Researcher: The target is Thexy_1609, a UPF0340 protein from Bacillota. The site is largely made of oily side chains on strands and loops, with some exposed backbone and a few charges. How does a helical minibinder cover such a surface while satisfying its polar groups?

The target sequence is: MDINEIKIETKEVIEELLDIADVRSGGLFVLGGSTSEVIGRKVGTSGSLDIAKAIVDPILESVKKRNLYLAVQGCEHLNRALLVEEEAMIKYNLDEVSVIPQVHAGGSLQTYSYSVFERPVMVESLKGLGHAGLDIGLVLIGMHLRPVVVPVRLKHSKIGDATIVAAKTRPKLIGGERAIYKKQ

The starting binder, with 65 residues, is: NDDFEYEVRIVLLAASGHPDEYPKLMKLIKKLYEKFKNDEEVDEDDEKEFKKMAKKFKKKYMYFD

Here is the predicted structure of the unmutated complex.
Amino acid sequence: MDINEIKIETKEVIEELLDIADVRSGGLFVLGGSTSEVIGRKVGTSGSLDIAKAIVDPILESVKKRNLYLAVQGCEHLNRALLVEEEAMIKYNLDEVSVIPQVHAGGSLQTYSYSVFERPVMVESLKGLGHAGLDIGLVLIGMHLRPVVVPVRLKHSKIGDATIVAAKTRPKLIGGERAIYKKQ
Amino acid sequence: NDDFEYEVRIVLLAASGHPDEYPKLMKLIKKLYEKFKNDEEVDEDDEKEFKKMAKKFKKKYMYFD
């Protein structure tokens, strides 16, 4: 597995996704992923944290450039709790939980991200407030996204060996026949 | 084919936010996903049933204008 290739693919994916999603400044971007899915069946050529760095670094850079907050999903061993910056927890009134992610309990993406966030905190839930997201390896991130989910089809279908799925969101349409959804 | 597999994946992503409301859809998606992972052919009846159930789900939770 070529770490530089993973970094390039990830940068291309996140730049395309964020351009399409056009999330408002201050929004939440959700990252879920499995480095083992990225590595696939190749044994031992790169460590899981080296792959995590190759994924997280370009994503964090692109998210910050657009004034967005990154939320990194933990594995099911941590009930899919999310890593965010403290500022995002406060802004969105999220509920802090007491845990520190590890490679085998949280996963490599969350573990690496915890080490590079400025004021990392773990929260129980995003309360369905995520504005857009990327799922690397089909670890499932839908519980974190606000309704309604709008799929984003990207030029890349994979990062490394991992299948990816991307989404943005839009406000739910409400009302009936008399409702107006665009300014006149 | 690639378009059908993609459709299953995006419905799975969204449906993971509503796991208890659509248990039959989730069961079918998990079956289809396992076949994709194993490069197995998908039964024509399963594809038809997925499209039927996914249409209703998409209308409620995934549509865009």
């Amino acid at each position: 597995m070529d770490i530089n290739e993973i970094k390039i693919e990830t940068k291309e994916v996140i730049e395309e996704l964020l351009d399409i999603a056009d999330v408002r400044s201050g929004g939440l971007f959700v990252l879920g992923g499995s480095t083992s899915e990225v590595i696939g069946r190749k044994v031992g050529t790169s460590g899981s944290l080296d792959i995590a760095k190759a994924i997280v670094d370009p994503i964090l850079e692109s998210v910050k450039k657009r004034n967005l907050y990154l939320a990194v999903q933990g594995c099911e061993h941590l009930n899919r709790a999310l890593l965010v910056e403290e500022e995002a927890m406060i802004k969105y009134n999220l509920d802090e939980v007491s845990v520190i992610p590890q490679v085998h309990a949280g996963g490599s993406l969350q573990t690496y991200s915890y080490s590079v966030f400025e004021r990392p905190v773990m929260v129980e839930s995003l309360k369905g407030l995520g504005h857009a997201g990327l799922d690397i390896g089909l670890v499932l991130i839908g519980m974190h996204l606000r309704p309604v989910v709008v799929p984003v089809r990207l030029k890349h279908s994979k990062i490394g060996d991992a299948t990816i799925v991307a989404a943005k969101t839009r406000p739910k349409l409400i009302g009936g026949e008399r409702a107006i959804y665009k300014k006149q | 084919n690639d378009d059908f597999e993609y459709e299953v994946r995006i419905v799975l992503l969204a449906a993971s936010g509503h796991p208890d409301e659509y248990p039959k859809l989730m069961k079918l998606i998990k079956k289809l996903y396992e076949k994709f992972k194993n490069d197995e052919e998908v039964d024509e009846d399963d594809e038809k049933e997925f499209k039927k159930m996914a249409k209703k789900f998409k209308k409620k939770y995934m549509y865009f204008d």

Modeller: The structures are predictions, and every change in binding is computed from them rather than measured. The binder's first helix lays Ile10, Leu13 and Ala14 against the target's Pro151, Ile141, Val165 and Val149, while its Asp3 and Tyr6 meet target Arg153. The binder's tail rests on target Pro151, Arg170 and Leu173. Each trial is compared with the working design, the best so far.

Researcher: What happens with A14I in the first helix and F64W in the tail?

Modeller: Predicted affinity falls. Binder Ala14 originally touches target Val149, and binder Phe64 lies against target Pro151. Both swaps add bulk, so crowding is plausible, but the variant has no reliable pose and neither swap can be singled out.

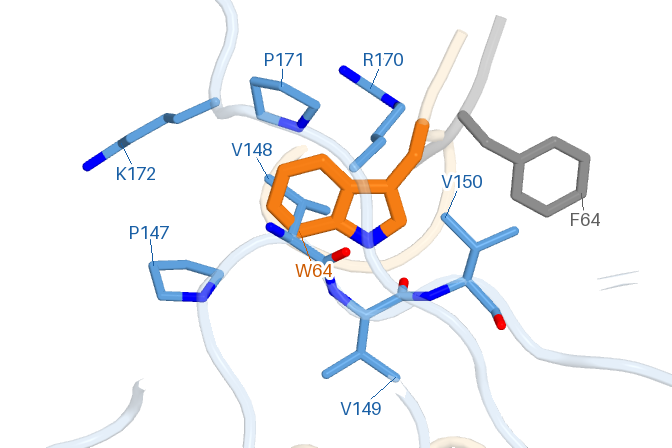
F64W with the variant laid onto the earlier pose, near target Val149, Val150 and Arg170; in close-ups the old side chain is gray, the new one orange and the target's residues blue. Here and below, any dashes link polar atoms that lie close in one sampled model; the text goes by what most predictions agree on, which may be fewer bonds.

Researcher: How does L13I, in the first helix, compare?

Modeller: Predicted affinity is far lower. Binder Leu13 nestles against target Ile141 and Val165, whereas the isoleucine version cannot be placed with confidence. Isoleucine is the same size but branches nearer the backbone, which suggests that this spot needs a particular shape as well as a nonpolar side chain.

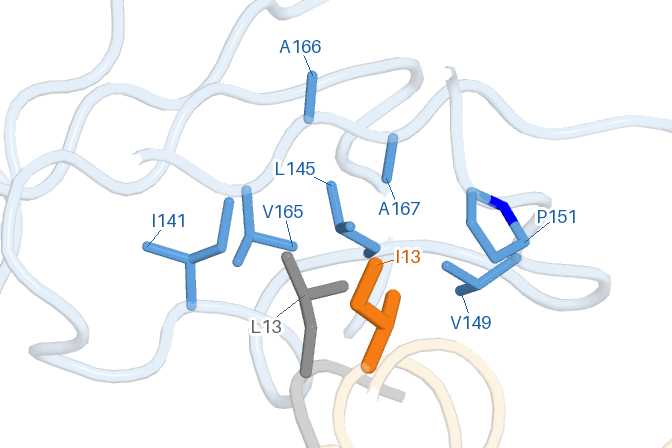
L13I beside target Ile141, Val149 and Val165.

Researcher: And A14I paired with G17L, one helical turn along?

Modeller: That pair is far inferior by the score. Binder Ala14 sits against target Val149, and binder Gly17 only grazes target Gly142 and Met143. No dependable pose emerges with the larger residues. The helix may lie too close to the target to accommodate them, though their separate effects are unknown.

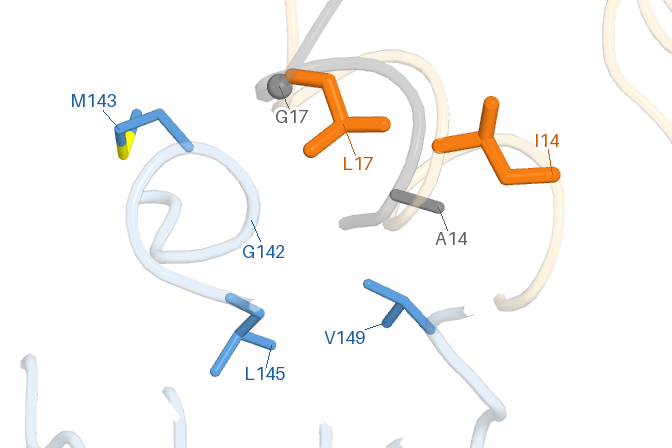
G17L and A14I near target Gly142, Met143, Leu145 and Val149.

Researcher: What about Y6L in the first helix with Y61F in the third?

Modeller: Predicted affinity falls steeply, and the pose is uncertain. Binder Tyr6 leans on target Arg153 and hydrogen-bonds to the backbone of Val152 and Arg153; leucine has neither its ring nor its polar group. Binder Tyr61 bonds to target Val149 through its own backbone, which phenylalanine could also do. That makes Y6L the likelier cause, but only by inference.

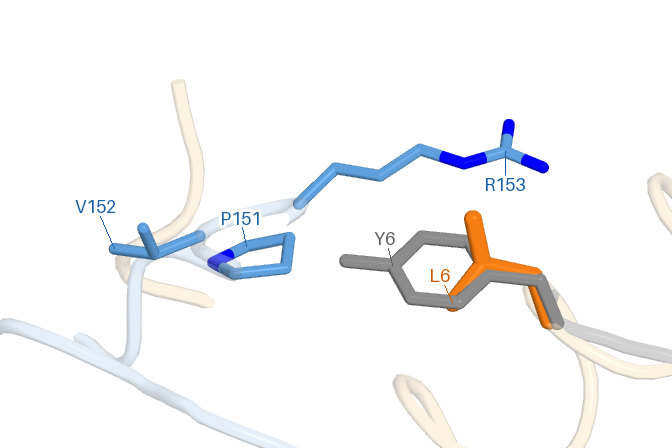
Y6L with the variant laid onto the earlier pose, beside target Pro151, Val152 and Arg153.

Researcher: How does Y6W fare?

Modeller: Predicted affinity is about the same, so the working design stays. Tryptophan gives up tyrosine's hydrogen bonds but spreads across target Pro151, Val152 and Arg153. Binder Leu13 gains contact with target Val149 and Ala167, while binder Ala14 and Tyr61 lose touch with Val149. The gains and losses may roughly cancel.

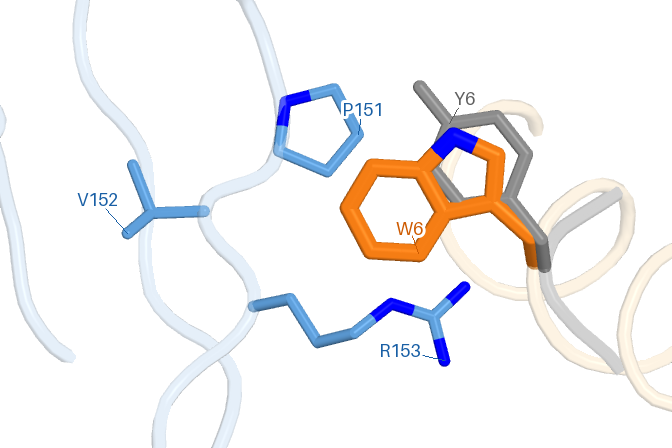
Y6W with the old binder laid onto the new pose, beside target Pro151, Val152 and Arg153.

Researcher: What does G17L do alongside F64A?

Modeller: The variant is inferior by the score and lacks a trustworthy pose. Leucine adds bulk where binder Gly17 skims target Gly142 and Met143, and alanine removes the ring that binder Phe64 rests on target Pro151. Either could be responsible.

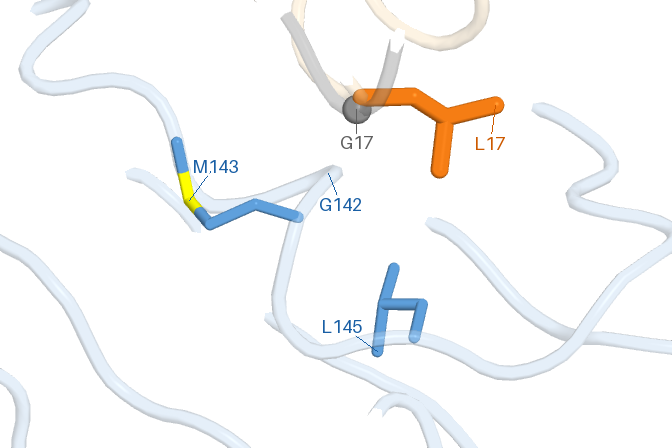
G17L near target Gly142, Met143 and Leu145.

Researcher: And F64H by itself?

Modeller: Predicted affinity is lower. Binder Phe64 offers target Pro151 a nonpolar aromatic face, a common partner for proline. Histidine is smaller and more polar, so it may cover that surface less well, although its placement is too uncertain to say.

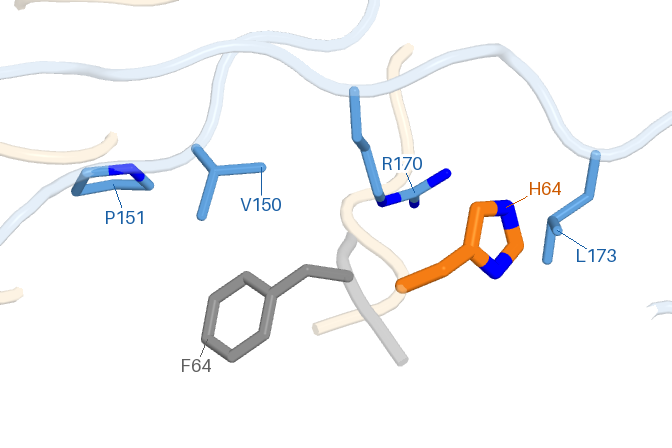
F64H near target Val150, Pro151, Arg170 and Leu173.

Researcher: What comes of Y6D?

Modeller: Predicted affinity falls, with no convincing pose. Aspartate could in principle pair with target Arg153, but it is short and lacks the ring that binder Tyr6 lays against that residue. A complementary charge apparently cannot replace that fit.

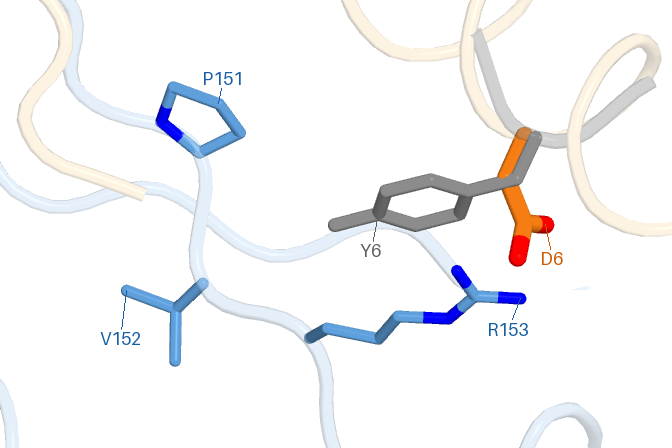
Y6D with the variant laid onto the earlier pose, beside target Pro151, Val152 and Arg153.

Researcher: How about G17E with Y33L, in the second helix?

Modeller: The score puts it about level with the working design, which is kept. Binder Glu17 only brushes target Gly142 and Met143, as glycine does, and binder Leu33 takes over tyrosine's contact with target Leu138. The pose shifts: binder Asp2 and Arg9 gain hydrogen bonds to target Arg153 and Ile164, respectively, while binder Leu13 leaves target Ile141. So position 17 can take a larger residue, at least in this combination.

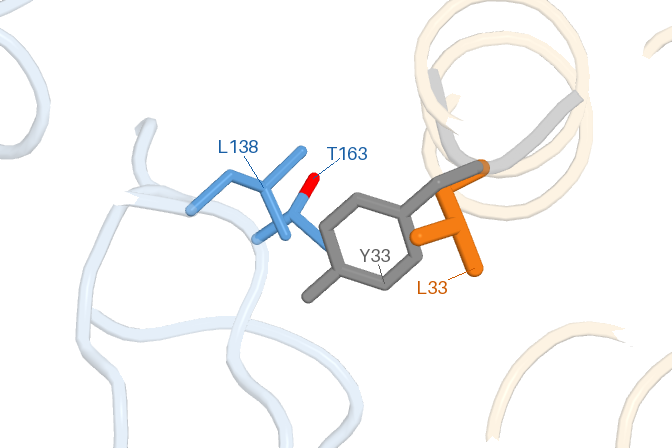
Y33L with the old binder laid onto the new pose, beside target Leu138 and Thr163.

Researcher: What is the effect of I29G, also in the second helix?

Modeller: Predicted affinity rises sharply, and this becomes the working design. Neither residue at binder position 29 keeps a steady contact with the target. Elsewhere, binder Leu13 gains a backbone hydrogen bond with target Gly142, binder Lys37 forms a salt bridge with target Glu37, and binder Asp65 forms one with target Lys168. Binder Tyr6 loses its hydrogen bond to target Arg153, and binder Leu12 parts from target Leu140. Glycine usually destabilizes helices, but removing a side chain may let these settle differently against the target. The effect appears indirect.

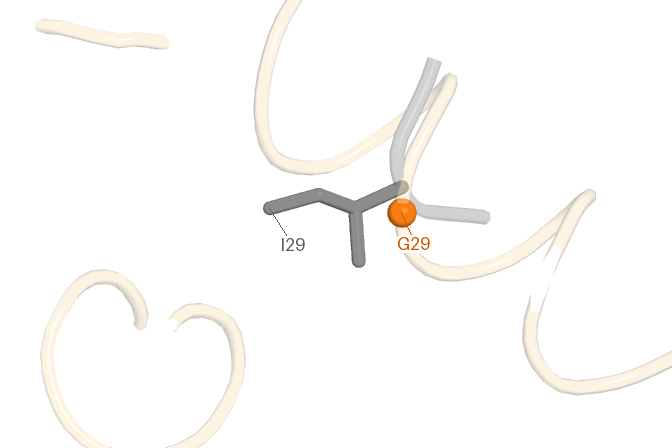
I29G, with no target residue close enough to be drawn.

Researcher: What about P19A in the first helix together with Y63E in the tail?

Modeller: Predicted affinity is higher, and both swaps are carried forward. Binder position 19 has no lasting target contact before or after. In the working design, binder Tyr63 lies against target Val150 and Arg170 and bonds backbone to backbone with Val149. Glutamate keeps that bond, lies against Val148 and Arg170, and adds a salt bridge to Arg170. The charge pairing is an appealing explanation, but the trial doesn't separate it from P19A.

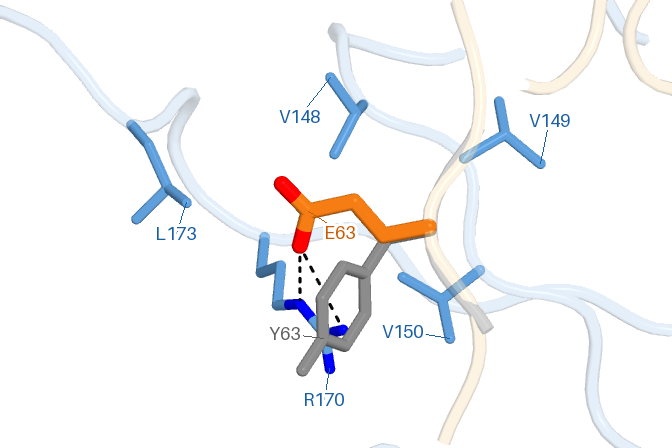
Y63E near target Val148, Val149, Val150 and Arg170.

Researcher: And A14S with E63A?

Modeller: Predicted affinity hardly moves, and neither swap is kept. Binder Ser14, still small, touches target Val149 as alanine does. Binder Ala63 loses the salt bridge and the contact with target Val148, yet still touches Arg170 and keeps the backbone bond to Val149. Unless serine compensates, that salt bridge seems dispensable.

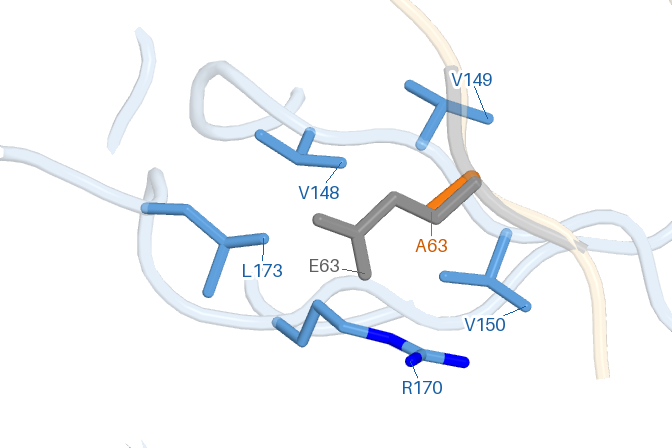
E63A near target Val148, Val149, Val150 and Arg170.

Researcher: How does I10N fare with Y61H?

Modeller: The pair is roughly even by the score, so the working design stands. Binder Asn10 meets target Pro151 as isoleucine does, and binder His61, like tyrosine, only skirts target Val148 and Val149. Binder Asp65 loses its salt bridges to target Lys168 and Arg170, while binder Tyr6 and Leu13 gain contacts with target Pro151 and Asp135, respectively. Position 10 apparently tolerates a compact polar residue here.

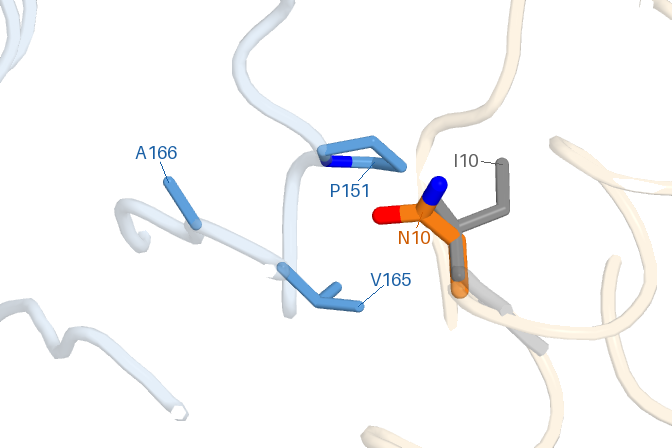
I10N beside target Pro151, Val165 and Ala166.

Researcher: What does Y6F do?

Modeller: Predicted affinity is much lower. In this working design, binder Tyr6 simply rests on target Arg153. Phenylalanine touches Pro151 and Val152 as well, and binder Ile10 reaches target Val165, so the contacts don't explain the loss. One possibility is that this spot prefers a ring bearing a polar group, which tyrosine and tryptophan both have.

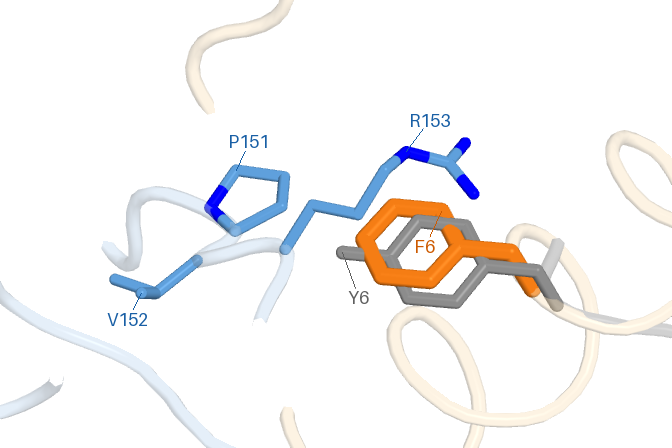
Y6F beside target Pro151, Val152 and Arg153.

Researcher: And Y6F combined with D65E, at the tip of the tail?

Modeller: This too is far inferior by the score. Binder Phe6 again spreads from target Arg153 onto Pro151 and Val152. Binder Glu65 has the same charge as aspartate, yet loses the salt bridges to target Lys168 and Arg170 and finds no steady partner. Since Y6F alone causes a large predicted drop, the cost of D65E is unclear.

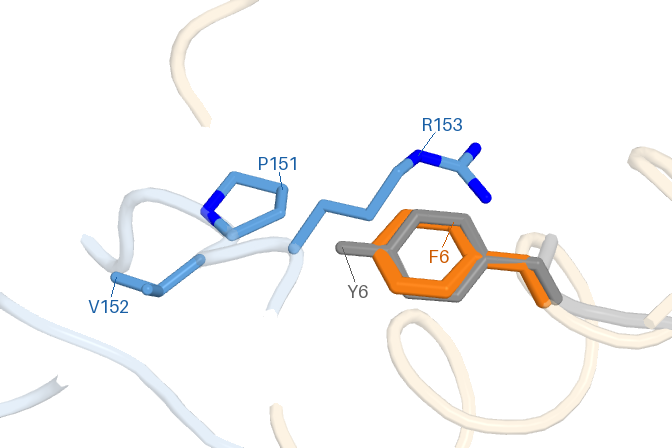
Y6F, from the variant also carrying D65E, beside target Pro151, Val152 and Arg153.

Researcher: What happens with R9N in the first helix plus Y61H?

Modeller: Predicted affinity rises, and both swaps enter the working design. Binder Arg9 lies across target Thr163 and Val165; the shorter asparagine touches only Val165, and binder Tyr33 now reaches Thr163. Binder His61 stays at the fringe of target Val148 and Val149. Shortening residue 9 may make room for Tyr33, but neither swap is tested alone.

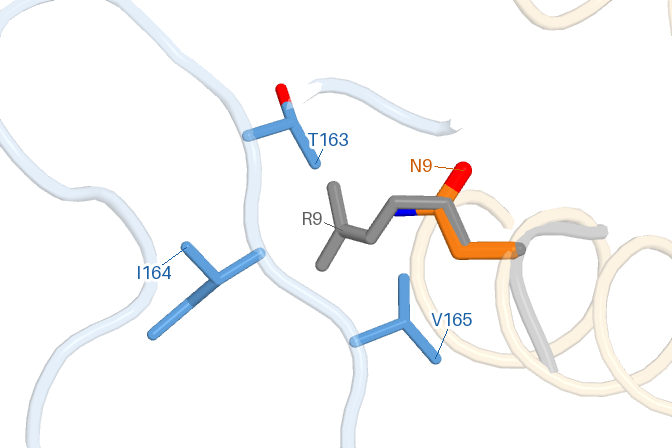
R9N beside target Thr163, Ile164 and Val165.

Researcher: How does Y6F behave on this background?

Modeller: Predicted affinity falls. Here binder Tyr6 both rests on target Arg153 and hydrogen-bonds to its backbone. Phenylalanine loses that bond while adding contacts with target Pro151 and Val152. This fits a preference for a polar group on the ring, though the bond cannot be the whole reason, since Y6F also scores poorly where it is absent.

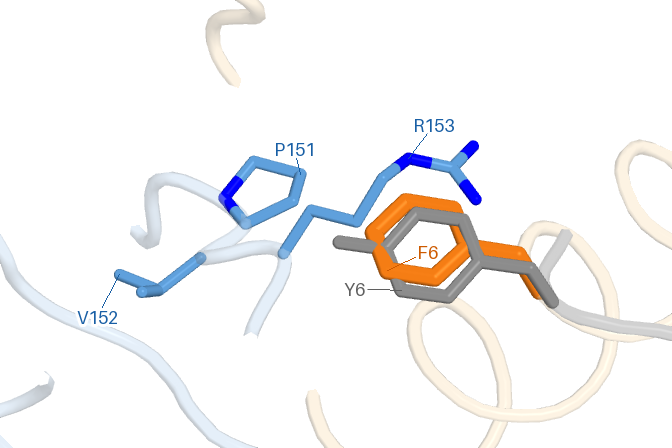
Y6F on the updated working design, beside target Pro151, Val152 and Arg153.

Researcher: And I10M?

Modeller: It is inferior by the score. Binder Met10 keeps isoleucine's contact with target Pro151 and extends to Val165. Meanwhile binder Glu63 leaves target Val148, and binder Asp65 loses its salt bridges. Those same losses accompany I10N with Y61H at no clear cost, so the contacts leave the result unexplained. Methionine's length and flexibility may suit this spot poorly.

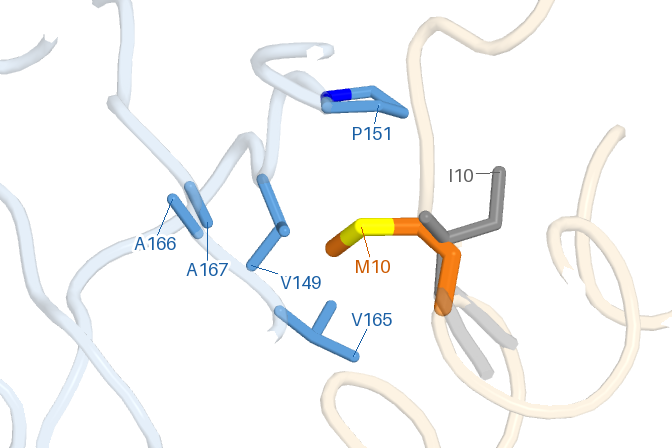
I10M near target Val149, Pro151 and Val165.

Researcher: Which design is best overall?

Modeller: The one carrying R9N, P19A, I29G, Y61H and Y63E. Its predicted affinity is far higher than the starting binder's, and its interface is modelled with confidence.

Its sequence is: NDDFEYEVNIVLLAASGHADEYPKLMKLGKKLYEKFKNDEEVDEDDEKEFKKMAKKFKKKHMEFD

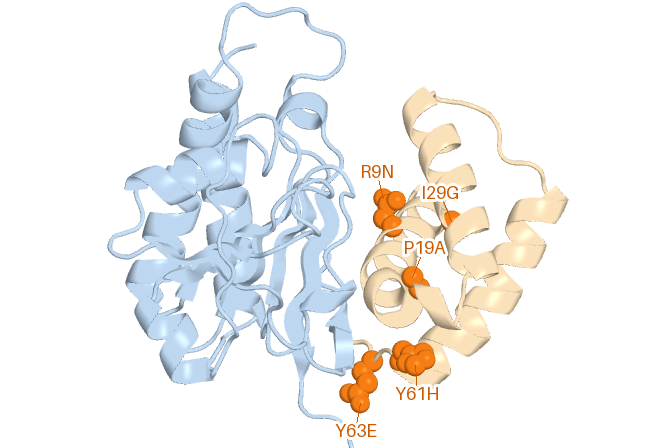
The whole final complex, with the target pale blue, the binder pale orange and the side chains that differ from the start as orange spheres.

Researcher: What does this target want from a binder?

Modeller: The predictions favor a closely fitted first helix. That means leucine at binder position 13 against target Ile141 and Val165, a small residue at 14 against target Val149, and a compact one at 10 against target Pro151. At binder position 6 they favor tyrosine beside target Arg153, with tryptophan tolerated. Glycine at binder position 29 gives a large predicted gain, apparently indirectly, and asparagine at 9 is favored in company with histidine at 61.

In the binder's tail, the predictions favor phenylalanine at 64 on target Pro151 and a backbone bond from position 63 to target Val149. Acidic residues at 63 and 65 complement target Arg170 and Lys168, though their salt bridges seem optional.

The swaps to avoid, by these predictions, are L13I, Y6F, Y6D, F64H and I10M. Isoleucine at binder position 14 and leucine at 6 or 17 are also suspect, but appear only in pairs. Throughout, shape and well-placed polar groups seem to matter more than simply adding contacts.